Student: The target is a bacterial ABM domain-containing protein, and its site is a mostly helical surface bordered by a strand and a loop.

Target sequence: MSKKVYCIAQFLPKPGQEQALFQVLQALEPNTLREDGCQQYIVTRHIPSPFAEGESFPIVFNEIWRDMASFEAHCQRTEIKSFFERYCLAEDGLAAKWNVCVYSDEPAQYERSPPPGLTLMQ

Starting nanobody: QLQLVESGGGLVQAGGSMRLSCAASGTGSPDVTGWHRQAPGKQRELVAKIDGGSTEYDDSVKGRFTISRDNTKNTVYLQMNSLKVEDTAVYYCAARYEHVPFLLYWGQGTQVTVSS

Co-folded model of the target and the binder:
Amino acid sequence: MSKKVYCIAQFLPKPGQEQALFQVLQALEPNTLREDGCQQYIVTRHIPSPFAEGESFPIVFNEIWRDMASFEAHCQRTEIKSFFERYCLAEDGLAAKWNVCVYSDEPAQYERSPPPGLTLMQ
Amino acid sequence: QLQLVESGGGLVQAGGSMRLSCAASGTGSPDVTGWHRQAPGKQRELVAKIDGGSTEYDDSVKGRFTISRDNTKNTVYLQMNSLKVEDTAVYYCAARYEHVPFLLYWGQGTQVTVSS
């Protein structure tokens, strides 16, 4: 059975480039949302809260994919590769740093083996 | 935009040799990471991988194929010796940028046909 893949893609804009980078990232949403297996794809801004004081990148994509294959297919799209080449890898790009991580929501596994040979001191 | 160009394929008799080349061009400093192949009706499979000075080979090609890199030309080679009919496939090189490893780039492929 396929397992969902959650992706957090984080971006640090170059100085003065936050709005421009956010706009370019947001522009990726329409075509990505049409991809087979895309269940969520939305770029967000970090906001301060006294109830959530952790550090974060300023700009974060919140993504949900049906399975690893759909996430990998997304990474192979020309539009996605072009974004990274133009705005991240190019010297005159908009992003200073980025970090892409994927996560599973697979349920916890419980130990079911009896303790064969377990000698309680029993 | 990153472009990968494979060359060196063609028709060869079993027991023969052939060398494939993969040249990368484009912005940034992409690394050609290895060779894959796809026979008719089969999935694409890893043939040989090169990462820094380390090499790795599929068991079916060990001792027959050698992957090497020319850093001055950003070119990776696959030397194929003692070719078998089972080696018939389209061969693809793959590349990645160091800082975006989640993006994998493929060449267009070069046909290798080994006749008995």

How do they meet?

Tutor: Through the binder's CDR3 loop, with residues numbered sequentially along each chain rather than by an antibody scheme. All structures and outcomes here are computed predictions, not measurements.

Student: Binder Leu104 makes a backbone hydrogen bond to target Lys81. Is p.Leu104Asp a downgrade from the parent sequence, meaning the best design so far?

Tutor: Yes, a predicted downgrade, with no reliable pose. A carboxylate may be costly to strip of water so near the interface.

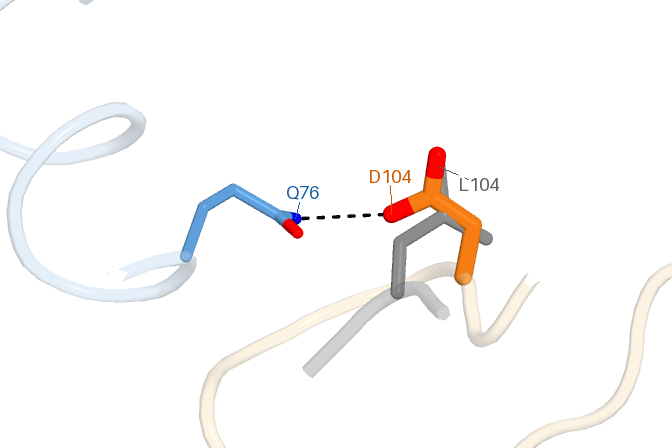
Mutation p.Leu104Asp near target Gln76, with the old side chain gray, the new orange and target residues blue. These views use one predicted model apiece and draw its polar contacts as dashes; the description keeps to bonds found in a majority of the models.

Student: Binder Leu103 rests against target Cys75, Lys81 and Phe84, while binder Tyr105 touches target Lys81 and hydrogen-bonds to Glu85. What does p.Leu103Gln + p.Tyr105Leu do to affinity?

Tutor: It lowers predicted affinity sharply, leaving the placement uncertain. Burying a polar amide, removing the tyrosine hydroxyl, or both could be responsible.

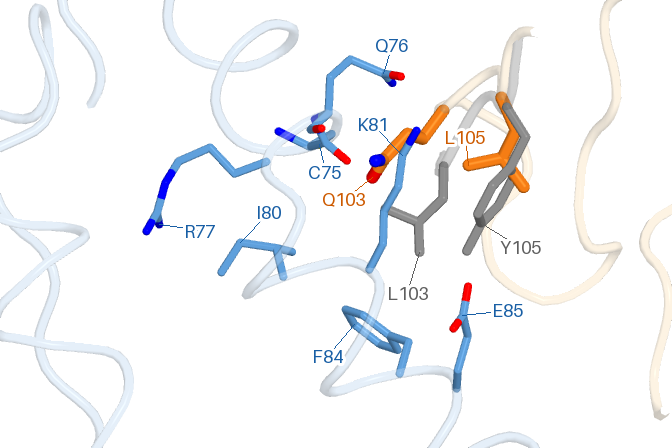
Mutations p.Leu103Gln + p.Tyr105Leu overlaid on the parent pose, near target Cys75, Lys81, Phe84 and Glu85.

Student: Where does p.Leu103Tyr, replacing that same packed leucine, stand relative to the parent sequence?

Tutor: Far behind in predicted binding, without a dependable pose. The ring is probably too bulky for the space.

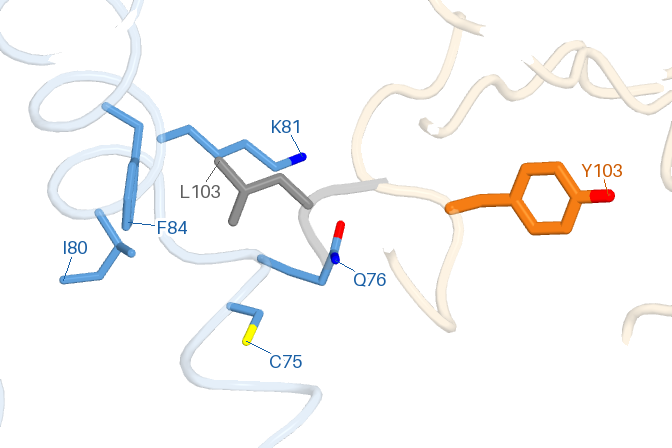
Mutation p.Leu103Tyr overlaid on the parent pose, near target Cys75, Lys81 and Phe84.

Student: Binder Tyr97 leans on target Leu89. With the partner of target Glu85 also changed, is p.Tyr97His + p.Tyr105Asp tighter, looser or the same?

Tutor: Much looser in the model, with no clear arrangement. Aspartate may repel target Glu85, though the histidine could also contribute.

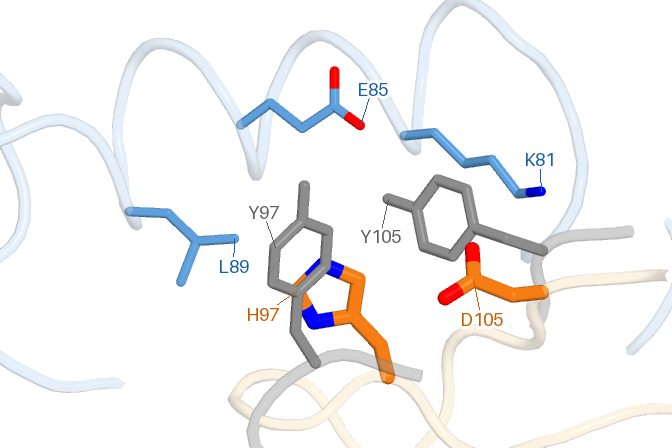
Mutations p.Tyr97His + p.Tyr105Asp with target Lys81, Glu85 and Leu89.

Student: Back at the leucine with the backbone bond, does the binder attach better after p.Leu104Trp?

Tutor: No, it is predicted to attach about as before. The bond to target Lys81 survives, presumably because it needs no particular side chain.

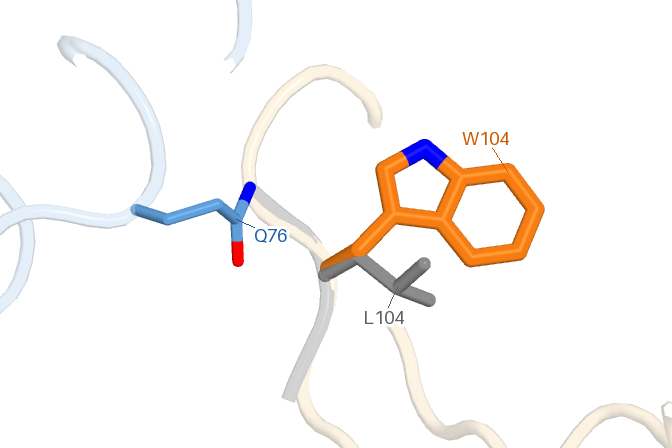
Mutation p.Leu104Trp beside target Gln76.

Student: Is p.Leu104His, at that same position, a downgrade?

Tutor: No, the prediction is essentially a lateral move, so leucine stays. Histidine makes backbone hydrogen bonds to target Gln76 and Lys81, but the extra bond brings no evident gain. The position seems tolerant, although not of aspartate.

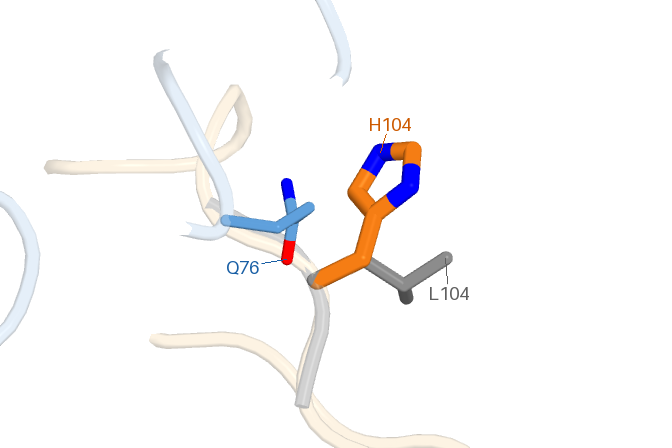
Mutation p.Leu104His beside target Gln76.

Student: Binder Asp51 in CDR2 has no stable target contact, whereas Leu103 is nestled against the helices. What does p.Asp51Glu + p.Leu103Ile do to affinity?

Tutor: It lowers the expected affinity. Isoleucine still touches target Cys75, Lys81 and Phe84, but binder Tyr105 loses its hydrogen bond to target Glu85. Branching nearer the backbone may nudge the loop, though neither mutation is tested alone.

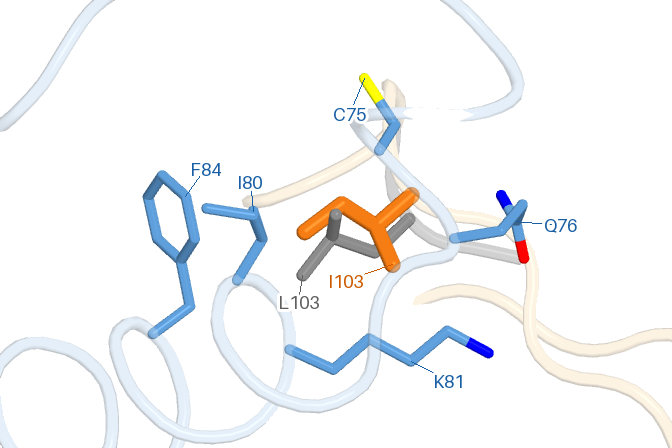
Mutation p.Leu103Ile with target Cys75, Lys81 and Phe84.

Student: Binder Phe102 sits against target Phe84 and Val100. Where does p.Phe102Leu stand?

Tutor: Far behind the parent sequence in modelled binding, with no trustworthy pose. Leucine is hydrophobic too, but probably cannot fill the ring's space.

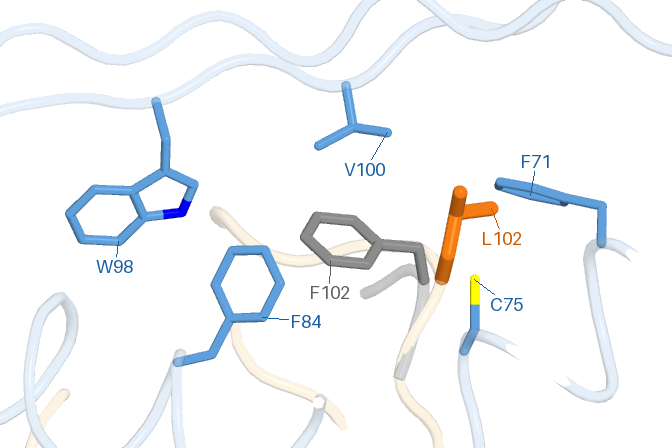
Mutation p.Phe102Leu with target Phe84, Trp98 and Val100.

Student: What is the verdict on p.Tyr97Ala + p.Tyr105Arg, replacing the tyrosines that meet target Leu89, Lys81 and Glu85?

Tutor: Much looser, as computed, and the pose is unresolved. Arginine could in principle pair with target Glu85, but repulsion from Lys81 or the loss of either ring may outweigh that.

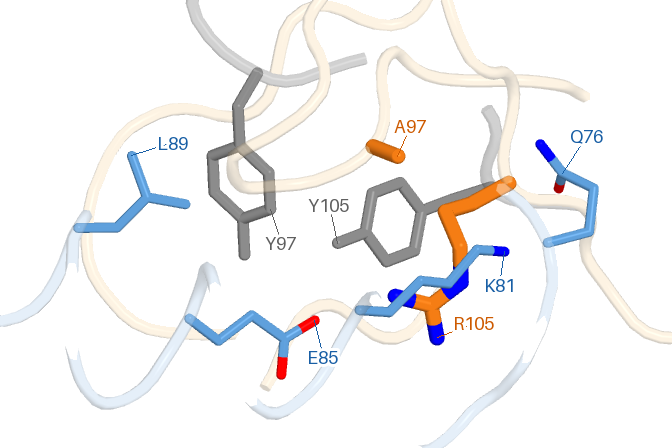
Mutations p.Tyr97Ala + p.Tyr105Arg overlaid on the parent pose, near target Lys81, Glu85 and Leu89.

Student: Does the binder attach better after p.Leu103Pro, at the leucine touching target Cys75, Lys81 and Phe84?

Tutor: No, it is predicted to attach far less well, with no settled placement. Proline likely distorts the loop and lacks leucine's reach.

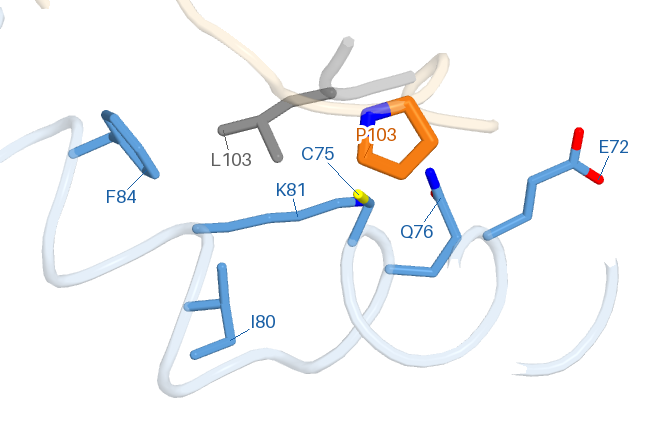
Mutation p.Leu103Pro overlaid on the parent pose, near target Cys75, Lys81 and Phe84.

Student: Is p.Phe102Asn, replacing the ring against target Phe84 and Val100, a downgrade?

Tutor: Yes, a large predicted downgrade, without a credible pose. A small polar amide seems poorly suited to that hydrophobic patch.

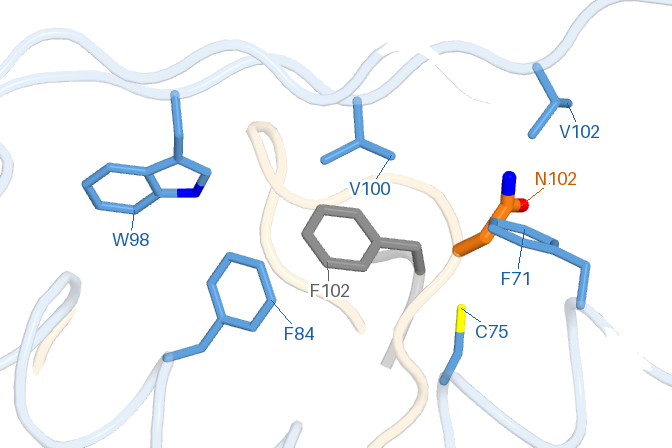
Mutation p.Phe102Asn with target Phe84, Trp98 and Val100.

Student: What does p.Leu103Phe, at the leucine beside target Cys75 and Phe84, do to affinity?

Tutor: It greatly lowers predicted affinity, and the contacts become uncertain. Tyrosine fares similarly, which suggests the trouble is the ring's bulk rather than the hydroxyl.

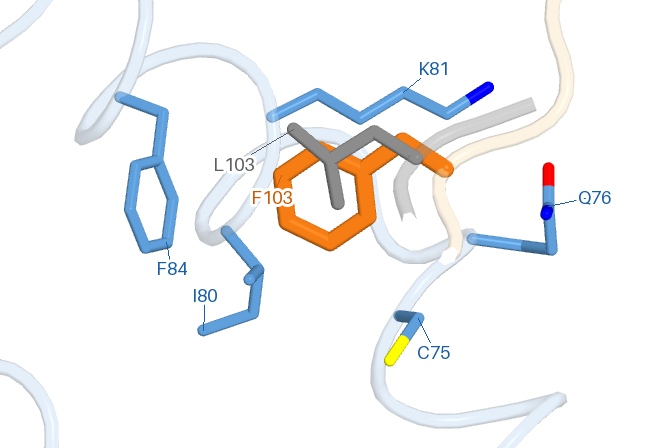
Mutation p.Leu103Phe with target Cys75, Lys81 and Phe84.

Student: Mutation p.Tyr105Gly removes the side chain that meets target Lys81 and Glu85. Tighter, looser or the same?

Tutor: Much looser in the prediction, with no reliable pose. This isolates binder Tyr105, whose packing and hydrogen bond probably matter, though glycine may also make the loop too flexible.

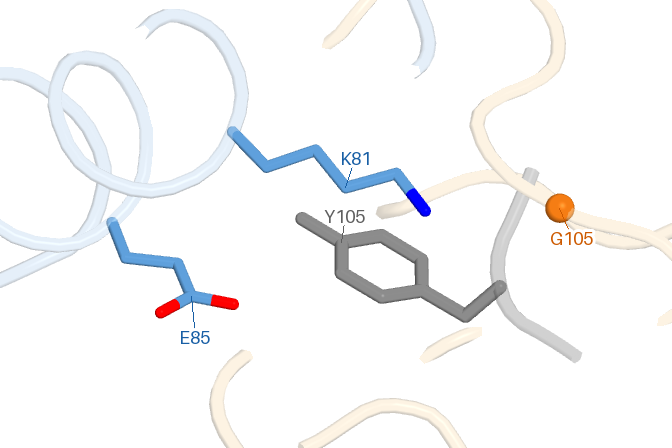
Mutation p.Tyr105Gly with target Lys81 and Glu85.

Student: Binder His99 makes a backbone hydrogen bond to target Trp98. Does the binder attach better after p.His99Lys?

Tutor: Yes, it is predicted to attach better, and this design becomes the parent sequence. Lysine keeps the bond and adds packing against target Leu89 and Trp98, likely through the nonpolar stretch of its long side chain.

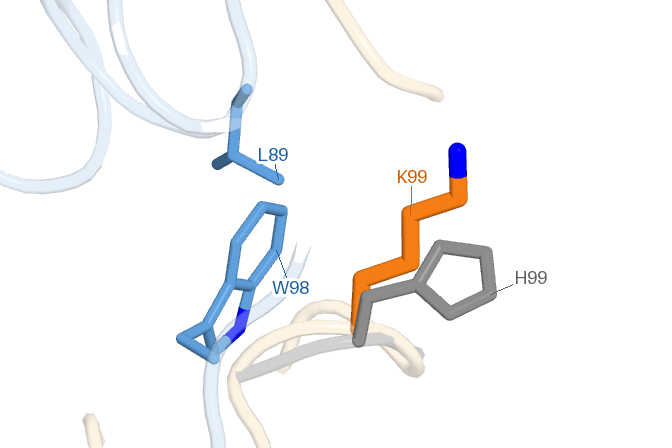
Mutation p.His99Lys with target Leu89 and Trp98.

Student: Binder Thr33 in CDR1 has no lasting target contact. Is p.Thr33Met a downgrade?

Tutor: No, a predicted upgrade, and it is carried forward. Methionine only grazes target Met121, but the pose shifts: binder Gln1, in the framework, now hydrogen-bonds to the backbone of target Thr78 and lies against Lys81 and Glu85. The benefit may therefore be indirect.

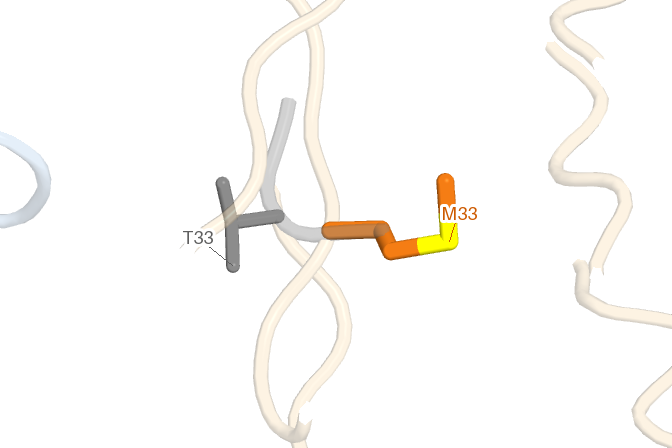
Mutation p.Thr33Met, with no target residue close enough to draw.

Student: In CDR3, binder Ala95 has no consistent target contact and Arg96 just brushes target Leu120. What does p.Ala95Phe + p.Arg96Gly do to affinity?

Tutor: It lowers computed affinity steeply. Neither new residue holds a target contact, and binder Gln1 trades its contacts with target Thr78, Lys81 and Glu85 for a hydrogen bond to Ser82. Altering the base of CDR3 may change how the loop is supported.

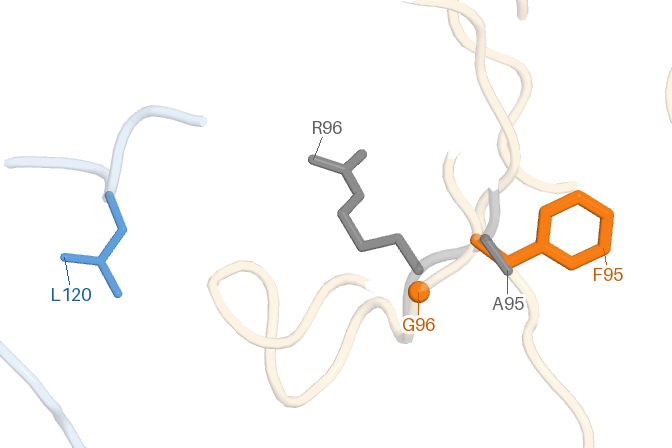
Mutations p.Ala95Phe + p.Arg96Gly with target Leu120.

Student: In CDR1, binder Gly28 makes no regular target contact and Met33 skims target Met121. Where does p.Gly28Ile + p.Met33Tyr stand?

Tutor: Ahead in predicted binding, so both join the parent sequence. Isoleucine settles against target Leu89 and Ala90, while tyrosine still only skims Met121. Binder Gln1 gains a hydrogen bond to target Ser82, and binder Leu104 reaches target Met121. The added hydrophobic packing is a plausible cause, but the two mutations' shares cannot be separated.

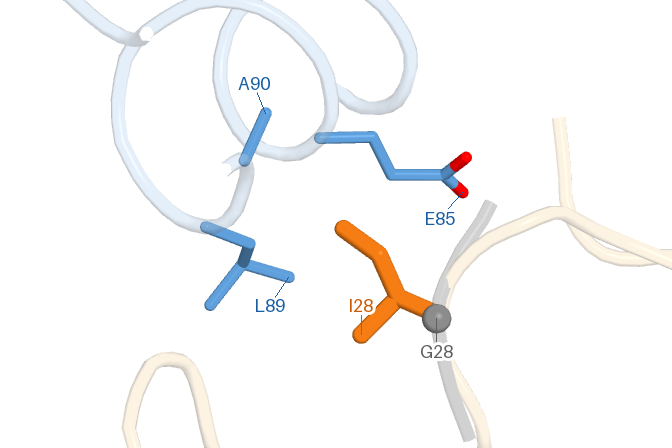
Mutation p.Gly28Ile with target Glu85, Leu89 and Ala90.

Student: Binder Val100 fits among target Phe84, Leu89 and Trp98, and binder Leu103 still meets target Cys75, Lys81 and Phe84. What is the verdict on p.Val100Met + p.Leu103Tyr?

Tutor: Much looser in the model, with no dependable placement. The tyrosine alone is already damaging in an earlier design, so this says little about methionine.

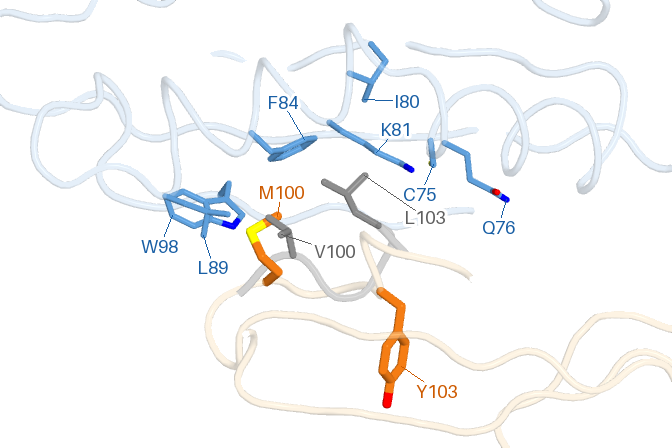
Mutations p.Val100Met + p.Leu103Tyr with target Cys75, Phe84, Leu89 and Trp98.

Student: Binder Arg96 now rests on target Met121, and binder Tyr97 on target Leu89. Does the binder attach better after p.Arg96Glu + p.Tyr97Arg?

Tutor: No, it is expected to attach far less well, and no clear pose emerges. The charge reversal may unsettle the loop, or arginine may cover target Leu89 less well than a ring does.

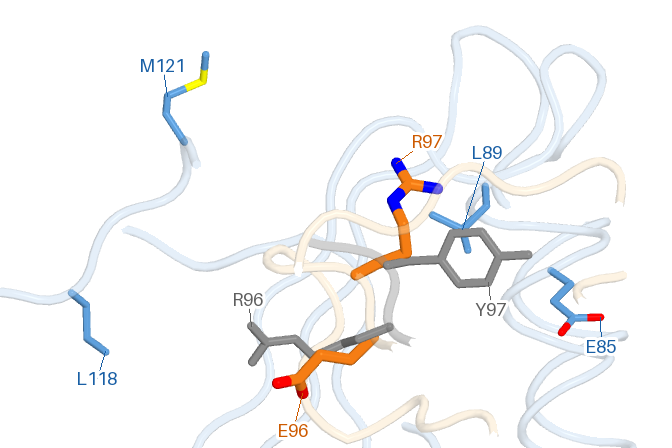
Mutations p.Arg96Glu + p.Tyr97Arg with target Glu85, Leu89 and Met121.

Student: Which design is best overall?

Tutor: The one carrying p.Gly28Ile + p.Thr33Tyr + p.His99Lys relative to the start. Its predicted binding is far better, and its interface is modelled with confidence.

Final sequence: QLQLVESGGGLVQAGGSMRLSCAASGTISPDVYGWHRQAPGKQRELVAKIDGGSTEYDDSVKGRFTISRDNTKNTVYLQMNSLKVEDTAVYYCAARYEKVPFLLYWGQGTQVTVSS

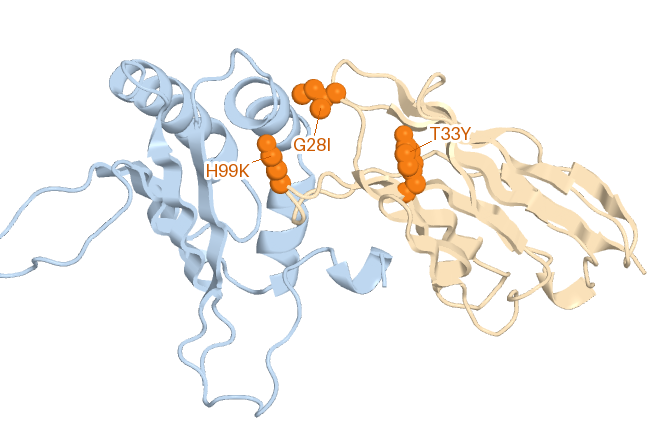
The final complex, with the target pale blue, the binder pale orange and side chains that differ from the start as orange spheres.

Student: What does this target want from a binder?

Tutor: The predictions favor a closely fitted hydrophobic CDR3, with binder Val100, Phe102 and Leu103 gathered around target Phe84. They prefer the aromatic ring at 102 and leucine's particular shape at 103. Binder Tyr105 supplies a ring against target Lys81 and a hydrogen bond to Glu85. Binder Tyr97 covers target Leu89, though it is never changed alone.

Around that core, they favor lysine at binder position 99, reaching target Leu89 and Trp98, and the pairing of Ile28 with Tyr33 in CDR1. Binder position 104 accepts leucine, tryptophan or histidine, at least in the starting design.

In the binder, they argue against aspartate at 104, smaller side chains at 102, rings or proline at 103, removing Tyr105, and the paired mutations tried across positions 95 to 97.